The target is a phage-associated protein from Pseudomonadota, possibly a single domain of it: MPSSVDVAKFFLAQSNEEAGDLVSNLKLQKLVYYAQGFHLAVYDQPLFDDVIEAWTHGPVVPTVYHHYKAYGSGSIPAPADFNLEVFRPEQVELLNEVQQIYGQYSAWRLREMTHEEAPWRDHFKAGEMSREIPAESMQRFFKTLVN

The starting binder is an 87-residue minibinder: SRFQPPGPGGGIPDEKIMERTLAFLPEYTIDLLKDFVGFLRQVARRKKDEEIAEIALELARMAASPDFDLEEFKRVLERRVRRYLAR

Predicted starting complex, target first:
């Protein structure tokens, strides 16, 4: 089973500087969130075991957030130690699909999209400690996005 | 694709995102507003909109200036985006 950091590294390895779409921590959190949601919807199993929380600026995987917090709001470089072998072939295919569909959006647009979706919307409470977004809430929503 | 894509705008109109950003502008840090500038750049490319491209470029130049001032940045952002939305 890959870690949430392994999934983050997959998306960072896909970054395309020539398109001008560098990956910030904000964007990275949303891509990892969408990857878990679609994996739950397609395979009825989590891609990774780390929790996802509802933060002010959308879903966050705290393990990934803390791993990359040293970069602040800046671009996160492609990883030197990425290992594709932690993923099964069908997981790589799913991650490529998530990258193709959601990687095209800016971090700010992804943030706005997650704010309108039930998993974040139903579990965010302003002024309170961050709440976990339940896997079943994610699966229910993301199944509506699978053809 | 086995995923139903949300479409070019992700299901949310560009101007709605701009309006929301203006409504909460006093609360945002420069770090968040750099991500908003990224959003404006993508809108400009997708729509081939020269006015949004100029706005994004002006804001990016201000953010990179040694004389950077967050309140001036927010004032320019608000003025330029609000005028764009009003046309």
């Amino acid at each position: 089973m890959p870690s949430s950091v392994d999934v983050a590294k997959f998306f960072l390895a896909q970054s395309n500087e020539e398109a001008g779409d560098l990956v910030s921590n904000l964007k990275l959190q949303k891509l990892v969130y969408y990857a878990q949601g679609f994996h739950l919807a397609v395979y009825d199993q989590p891609l990774f075991d780390d929790v996802i929380e509802a933060w002010t600026h959308g879903p966050v995987v705290p393990t990934v957030y803390h791993h990359y917090k040293a970069y602040g709001s800046g671009s996160i470089p492609a990883p030197a130690d990425f290992n594709l072998e932690v993923f099964r072939p069908e997981q790589v295919e799913l991650l490529n699909e998530v990258q193709q569909i959601y990687g095209q959006y800016s971090a700010w647009r992804l943030r706005e999209m997650t704010h309108e979706e039930a998993p974040w919307r139903d579990h965010f409470k302003a002024g309170e400690m961050s709440r976990e977004i339940p896997a079943e809430s994610m699966q229910r929503f993301f199944k509506t996005l699978v053809n | 694709s086995r995923f139903q894509p949300p479409g070019p705008g992700g299901g949310i109109p560009d101007e709605k995102i701009m309006e929301r950003t203006l409504a909460f502008l006093p609360e945002y840090t420069i770090d968040l507003l750099k991500d908003f500038v990224g959003f404006l750049r993508q809108v400009a490319r997708r729509k081939k909109d020269e006015e949004i491209a100029e706005i994004a470029l002006e804001l990016a130049r201000m953010a990179a200036s040694p004389d950077f001032d967050l309140e001036e940045f927010k004032r320019v952002l608000e003025r330029r985006v609000r005028r764009y939305l009003a046309r």

The binder's N-terminal loop lies along a hydrophobic patch of the target (F38, V42, L94, I101) and its tail (L145 to N147). Two binder helices gather around target W108 and R109, with acidic E112 and E116 nearby. All structures here are computed, and calculation rather than experiment decides whether a change strengthens, weakens or preserves binding.

Each design makes replacements in the parent, the best binder so far. Replaced residues are the binder's, and their contact partners are the target's.

Problem: Binder R2 pairs with target E97, L32 and F39 rest on W108, and R46 sits near the like-charged R109. What do R2A, L32F, F39I and R46W do?

Solution: They are expected to reduce affinity sharply, and no reliable complex emerges. Losing a salt bridge while reshaping the packing around W108 may be too much at once.

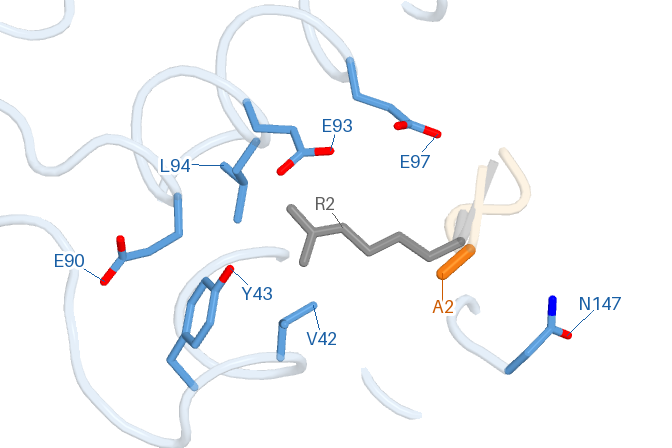
R2A near target Y43, E97 and N147, with the old side chain gray, the new one orange and target residues blue. Each close-up shows one of several predicted models, with close polar atoms joined by dashes; the description keeps to bonds found in a majority of the models.

Problem: Binder F3 fills the hydrophobic patch, next to R2 and its salt bridge. How do R2Q and F3Q fare?

Solution: Affinity is expected to fall. Q2 finds no lasting partner and Q3 only grazes the target. Glutamine probably supplies neither the charge nor the nonpolar surface this site favors.

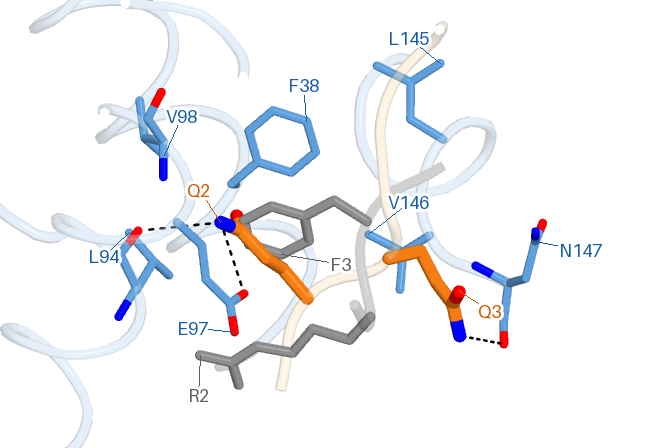
F3Q and R2Q beside target F38, L94 and E97.

Problem: Besides F3 in the patch and R46 near R109, binder D35 hydrogen-bonds to target S24, and Q42 to the backbone of Q104 and S106. What follows from F3Y, D35R, Q42K and R46Y?

Solution: A large loss of affinity is expected. The binder docks differently, with R35 on target V42 and Y43, K42 paired with E97, and Y3 out of the patch. No single cause can be separated out.

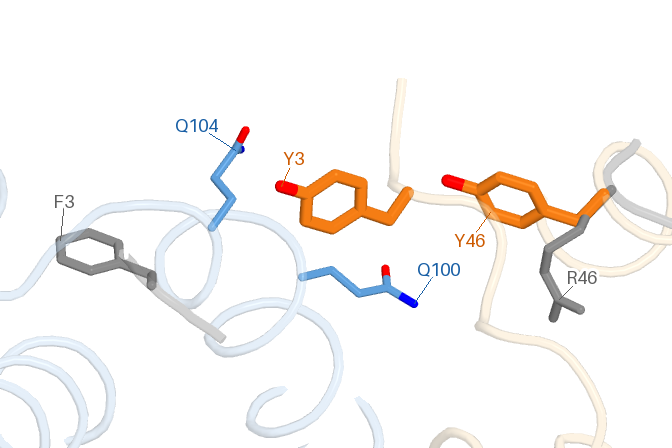
F3Y and R46Y near target Q100 and Q104, with the old binder overlaid on the new pose.

Problem: F3 occupies the patch, while binder I12 lies against target E112, M113 and E116. What about F3N with I12F?

Solution: The pair is expected to reduce affinity greatly, leaving no dependable pose. Asparagine seems a poor match for the patch, and a ring at 12 may crowd its site.

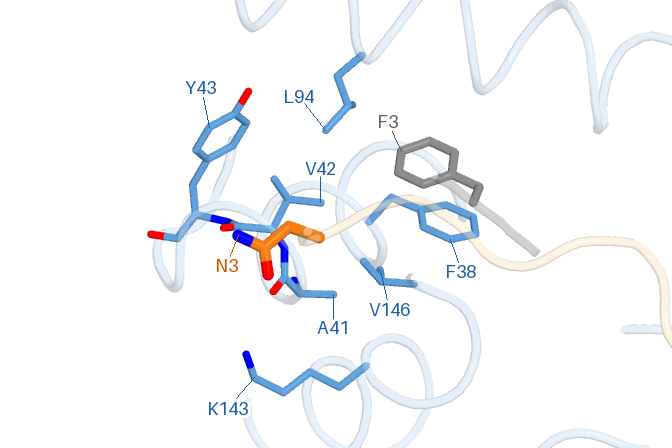
F3N near target F38, V42 and L94, overlaid on the parent's pose.

Problem: Binder D14 forms a salt bridge with target R109, as R20 does with E112 and E116. L32 touches H57 and W108, and R45 has no regular partner. What do D14I, R20G, L32F and R45K change?

Solution: Expected affinity drops steeply, and the binder's placement becomes uncertain. The charge pairs can no longer form, and glycine may loosen the first helix.

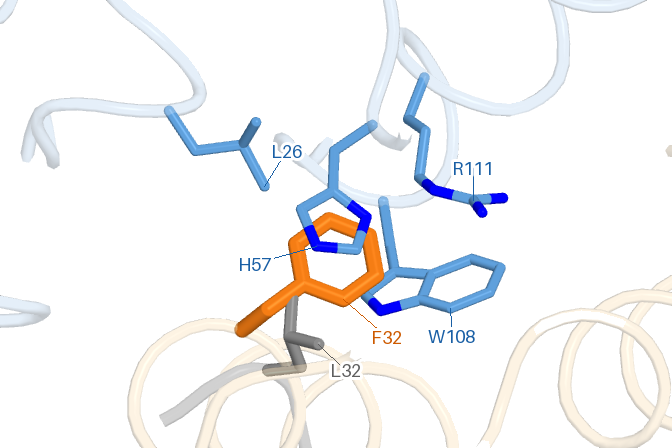
L32F among target L26, H57, W108 and R111.

Problem: Binder P6 touches target Y102, Y105 and M113, F3 and L32 make nonpolar contacts, and R45 is free. What comes of F3I, P6M, L32M and R45L?

Solution: Affinity is expected to hold about level. I3 covers target F38, V98 and I101, M6 shifts to L145, and M32 keeps leucine's partners, though R2 loses its salt bridge. Staying hydrophobic plausibly preserves enough packing. The parent stays.

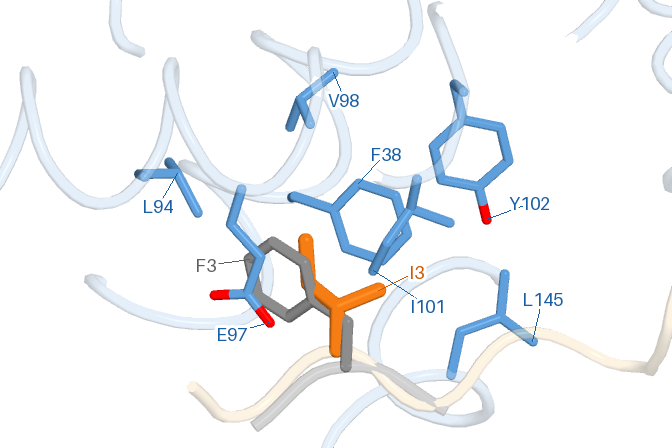
F3I among target F38, E97, V98 and I101.

Problem: Binder Q4 pairs backbones with target L145, and F39 lies on W108 and R109. How do Q4V and F39Q compare?

Solution: They are expected to reduce affinity. V4 keeps the backbone pairing, while Q39 hydrogen-bonds to target S106 and R109 but leaves W108. Polar bonds may not repay the lost cover on the tryptophan.

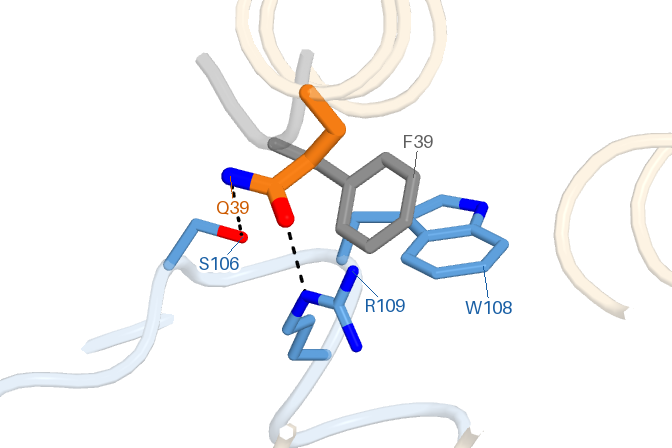
F39Q beside target S106, W108 and R109.

Problem: Q4 rests on target L145, and binder T21 hydrogen-bonds to W108. What happens with Q4L and T21I?

Solution: Much weaker binding is expected. L4 keeps its contacts and adds target N147, while I21 touches W108 without the hydrogen bond. That missing bond is a plausible cause, though neither replacement is tested alone.

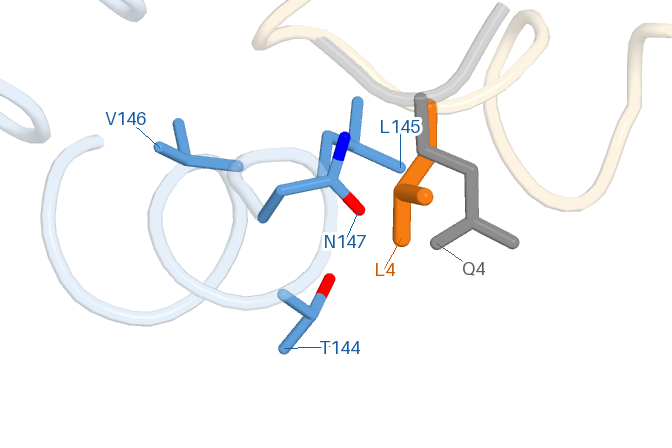
Q4L along target T144 to N147.

Problem: Binder L32, F36 and F39 all touch target W108, whereas R41 has no stable contact. What is the effect of L32F, F36L, F39L and R41K?

Solution: The set is expected to reduce affinity severely, with no trustworthy pose. Moving aromatic bulk along the helix may spoil its fit around W108.

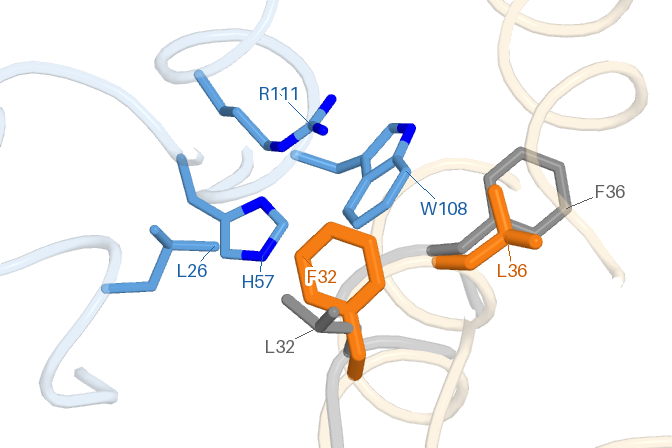
L32F and F36L near target H57 and W108, overlaid on the parent's pose.

Problem: Binder R20 pairs with target E112 and E116, D31 bonds to S73, L32 touches H57 and W108, and D35 bonds to S24. Where do R20E, D31E, L32Q and D35F lead?

Solution: To a large expected fall in affinity. E31 keeps S73, Q32 bonds to H57 and F35 packs broadly, but loses the bond to S24. E20 now faces target E112, and that repulsion may outweigh the gains.

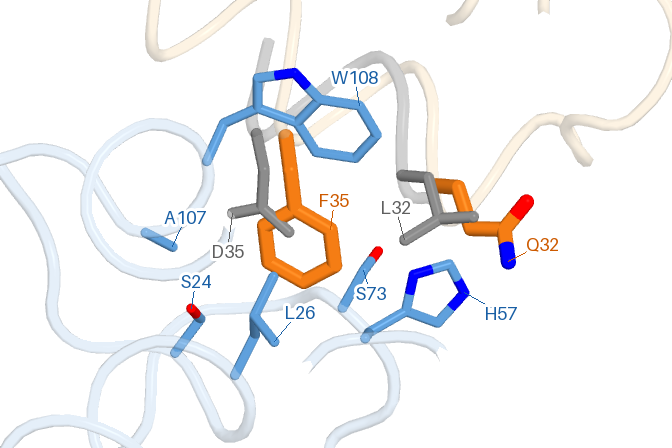
D35F and L32Q near target S24, L26, H57 and W108.

Problem: The rings of binder F36 and F39 both meet target W108. What do F36L and F39L do by themselves?

Solution: They are expected to reduce affinity greatly. The leucines keep the same partners, so contacts alone explain little, although binder I12 slips off M113 and E116. Smaller side chains may enclose W108 less snugly.

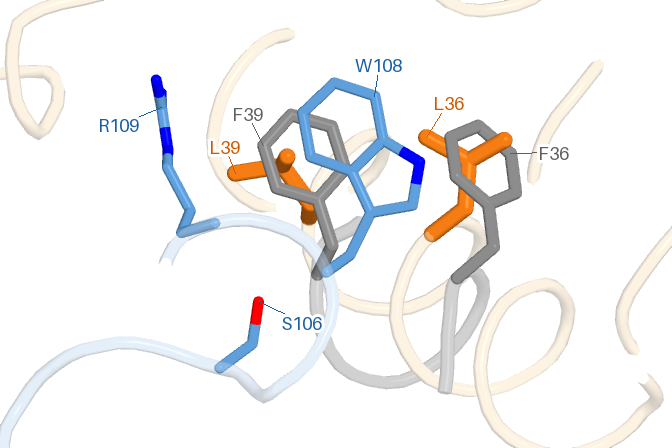
F39L and F36L beside target S106, W108 and R109.

Problem: Q4 lies on target L145, while D35 bonds to S24 and touches L26. How do Q4K and D35N perform?

Solution: Together they are expected to enhance affinity, and this design becomes the parent. K4 adds a hydrogen bond to the backbone of target T144 and packs along V146 and N147. N35 keeps aspartate's contacts without its charge. A closer grip on the tail may help, but either replacement could contribute.

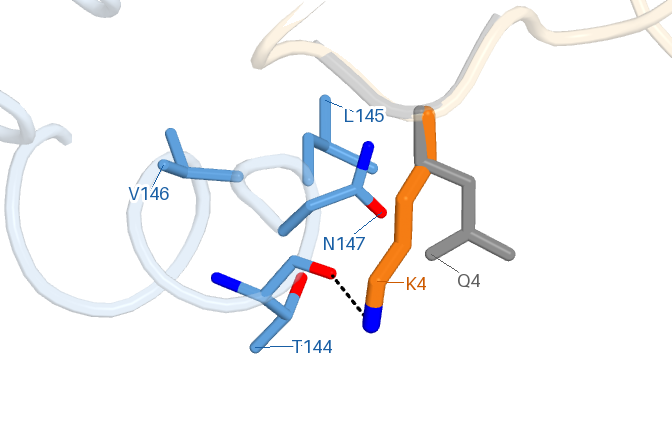
Q4K along target T144 to N147.

Problem: In this parent, F3 sits in the patch and F39 on target W108 and R109. What results from F3I and F39L?

Solution: Expected affinity is essentially unchanged, and the parent stays. I3 again occupies the patch, and L39 keeps both partners. This hints that the earlier double-leucine loss came from F36L or from removing both rings.

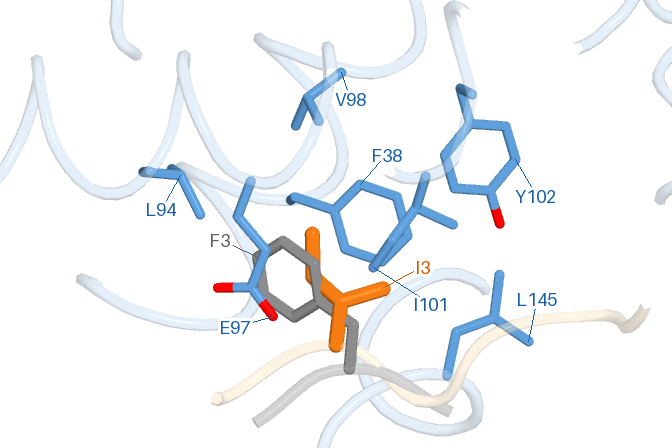
F3I among target F38, E97, V98 and I101.

Problem: Binder G7 bonds through its backbone to target Y105, D14 pairs with R109, N35 bonds to S24, and R46 lies near R109. What do G7A, D14P, N35E and R46I bring?

Solution: A steep reduction in affinity is expected. A7 switches to target R109, E35 keeps S24, and P14 and I46 make no lasting contact. Losing the D14 salt bridge may cost more than relieving the R46 repulsion gains.

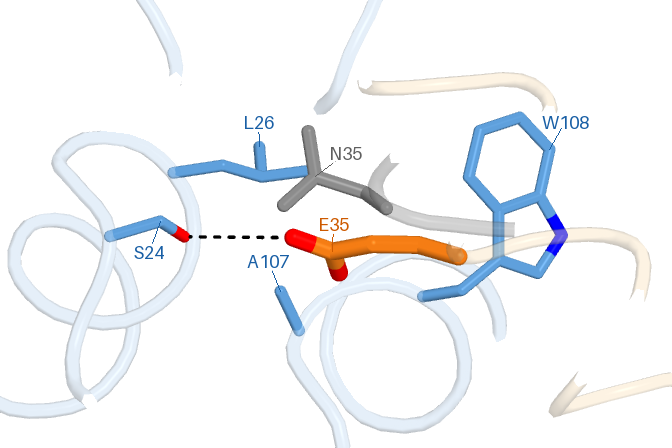
N35E near target S24, L26 and W108.

Problem: F3 holds the patch and R20 the glutamates, while binder G10 skims target Y105, R109 and M113, and V43 has no regular partner. How do F3H, G10N, R20Y and V43F turn out?

Solution: They are expected to weaken binding greatly, and no convincing complex forms. A more polar ring at 3 and the lost charge at 20 are both likely suspects.

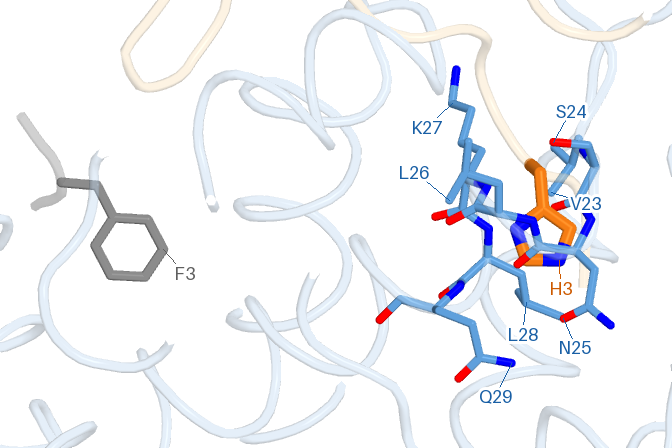
F3H overlaid on the parent's pose, with target V23 to Q29 drawn.

Problem: Binder P5 and P26 have no consistent contacts, G9 bonds through its backbone to target R109, and L32 touches H57 and W108. What do P5I, G9N, P26S and L32D do?

Solution: They are expected to enhance affinity, giving a new parent. I5 reaches target I101, and D32 hydrogen-bonds to H57 while still touching W108. N9 keeps the backbone bond, S26 stays free, and K4 lets go of V146 and N147. Added nonpolar cover and the new bond may both help, though Q32 also bonded to H57 in a design that fared poorly.

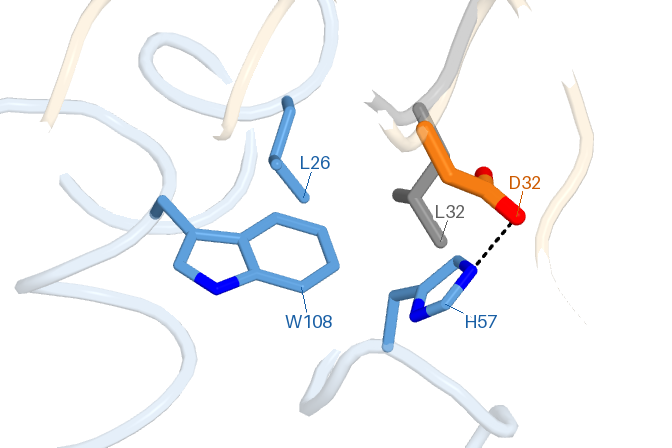
L32D beside target L26, H57 and W108.

That design is the best overall. It carries Q4K, P5I, G9N, P26S, L32D and D35N, has a confidently modelled interface, and is expected to bind far more strongly than the start: SRFKIPGPNGGIPDEKIMERTLAFLSEYTIDDLKNFVGFLRQVARRKKDEEIAEIALELARMAASPDFDLEEFKRVLERRVRRYLAR

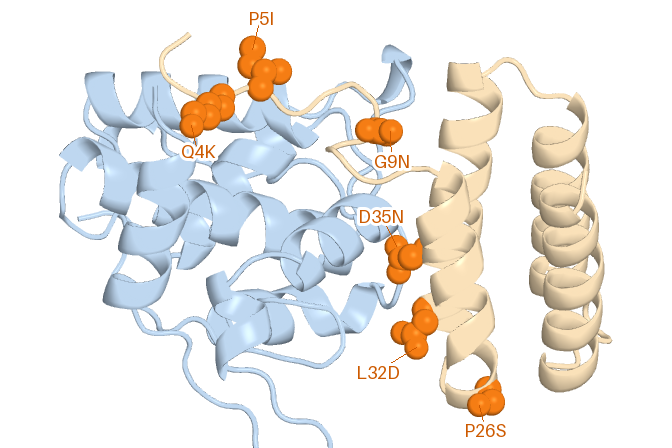
The final complex, with the target pale blue, the binder pale orange and side chains that differ from the start as orange spheres.

The predictions favor a binder that holds both the hydrophobic patch and the area around target W108. For the patch, that means phenylalanine or isoleucine at binder position 3. The best design flanks it with R2 on target E97, K4 along the tail and I5 on I101. Around W108, the models favor an aromatic at 36, a hydrophobic residue at 39 and a hydrogen-bonding one at 21. Small polar side chains suit 32 and 35, facing target H57 and S24. Charges should complement the target, with an acid at 14 for R109 and a base at 20 for E112 and E116.

The computed losses argue against polar residues at 3, removing both rings at 36 and 39, phenylalanine at 32, and dropping the charge pairs at 14 and 20. Since replacements always came in groups, each of these preferences remains an inference.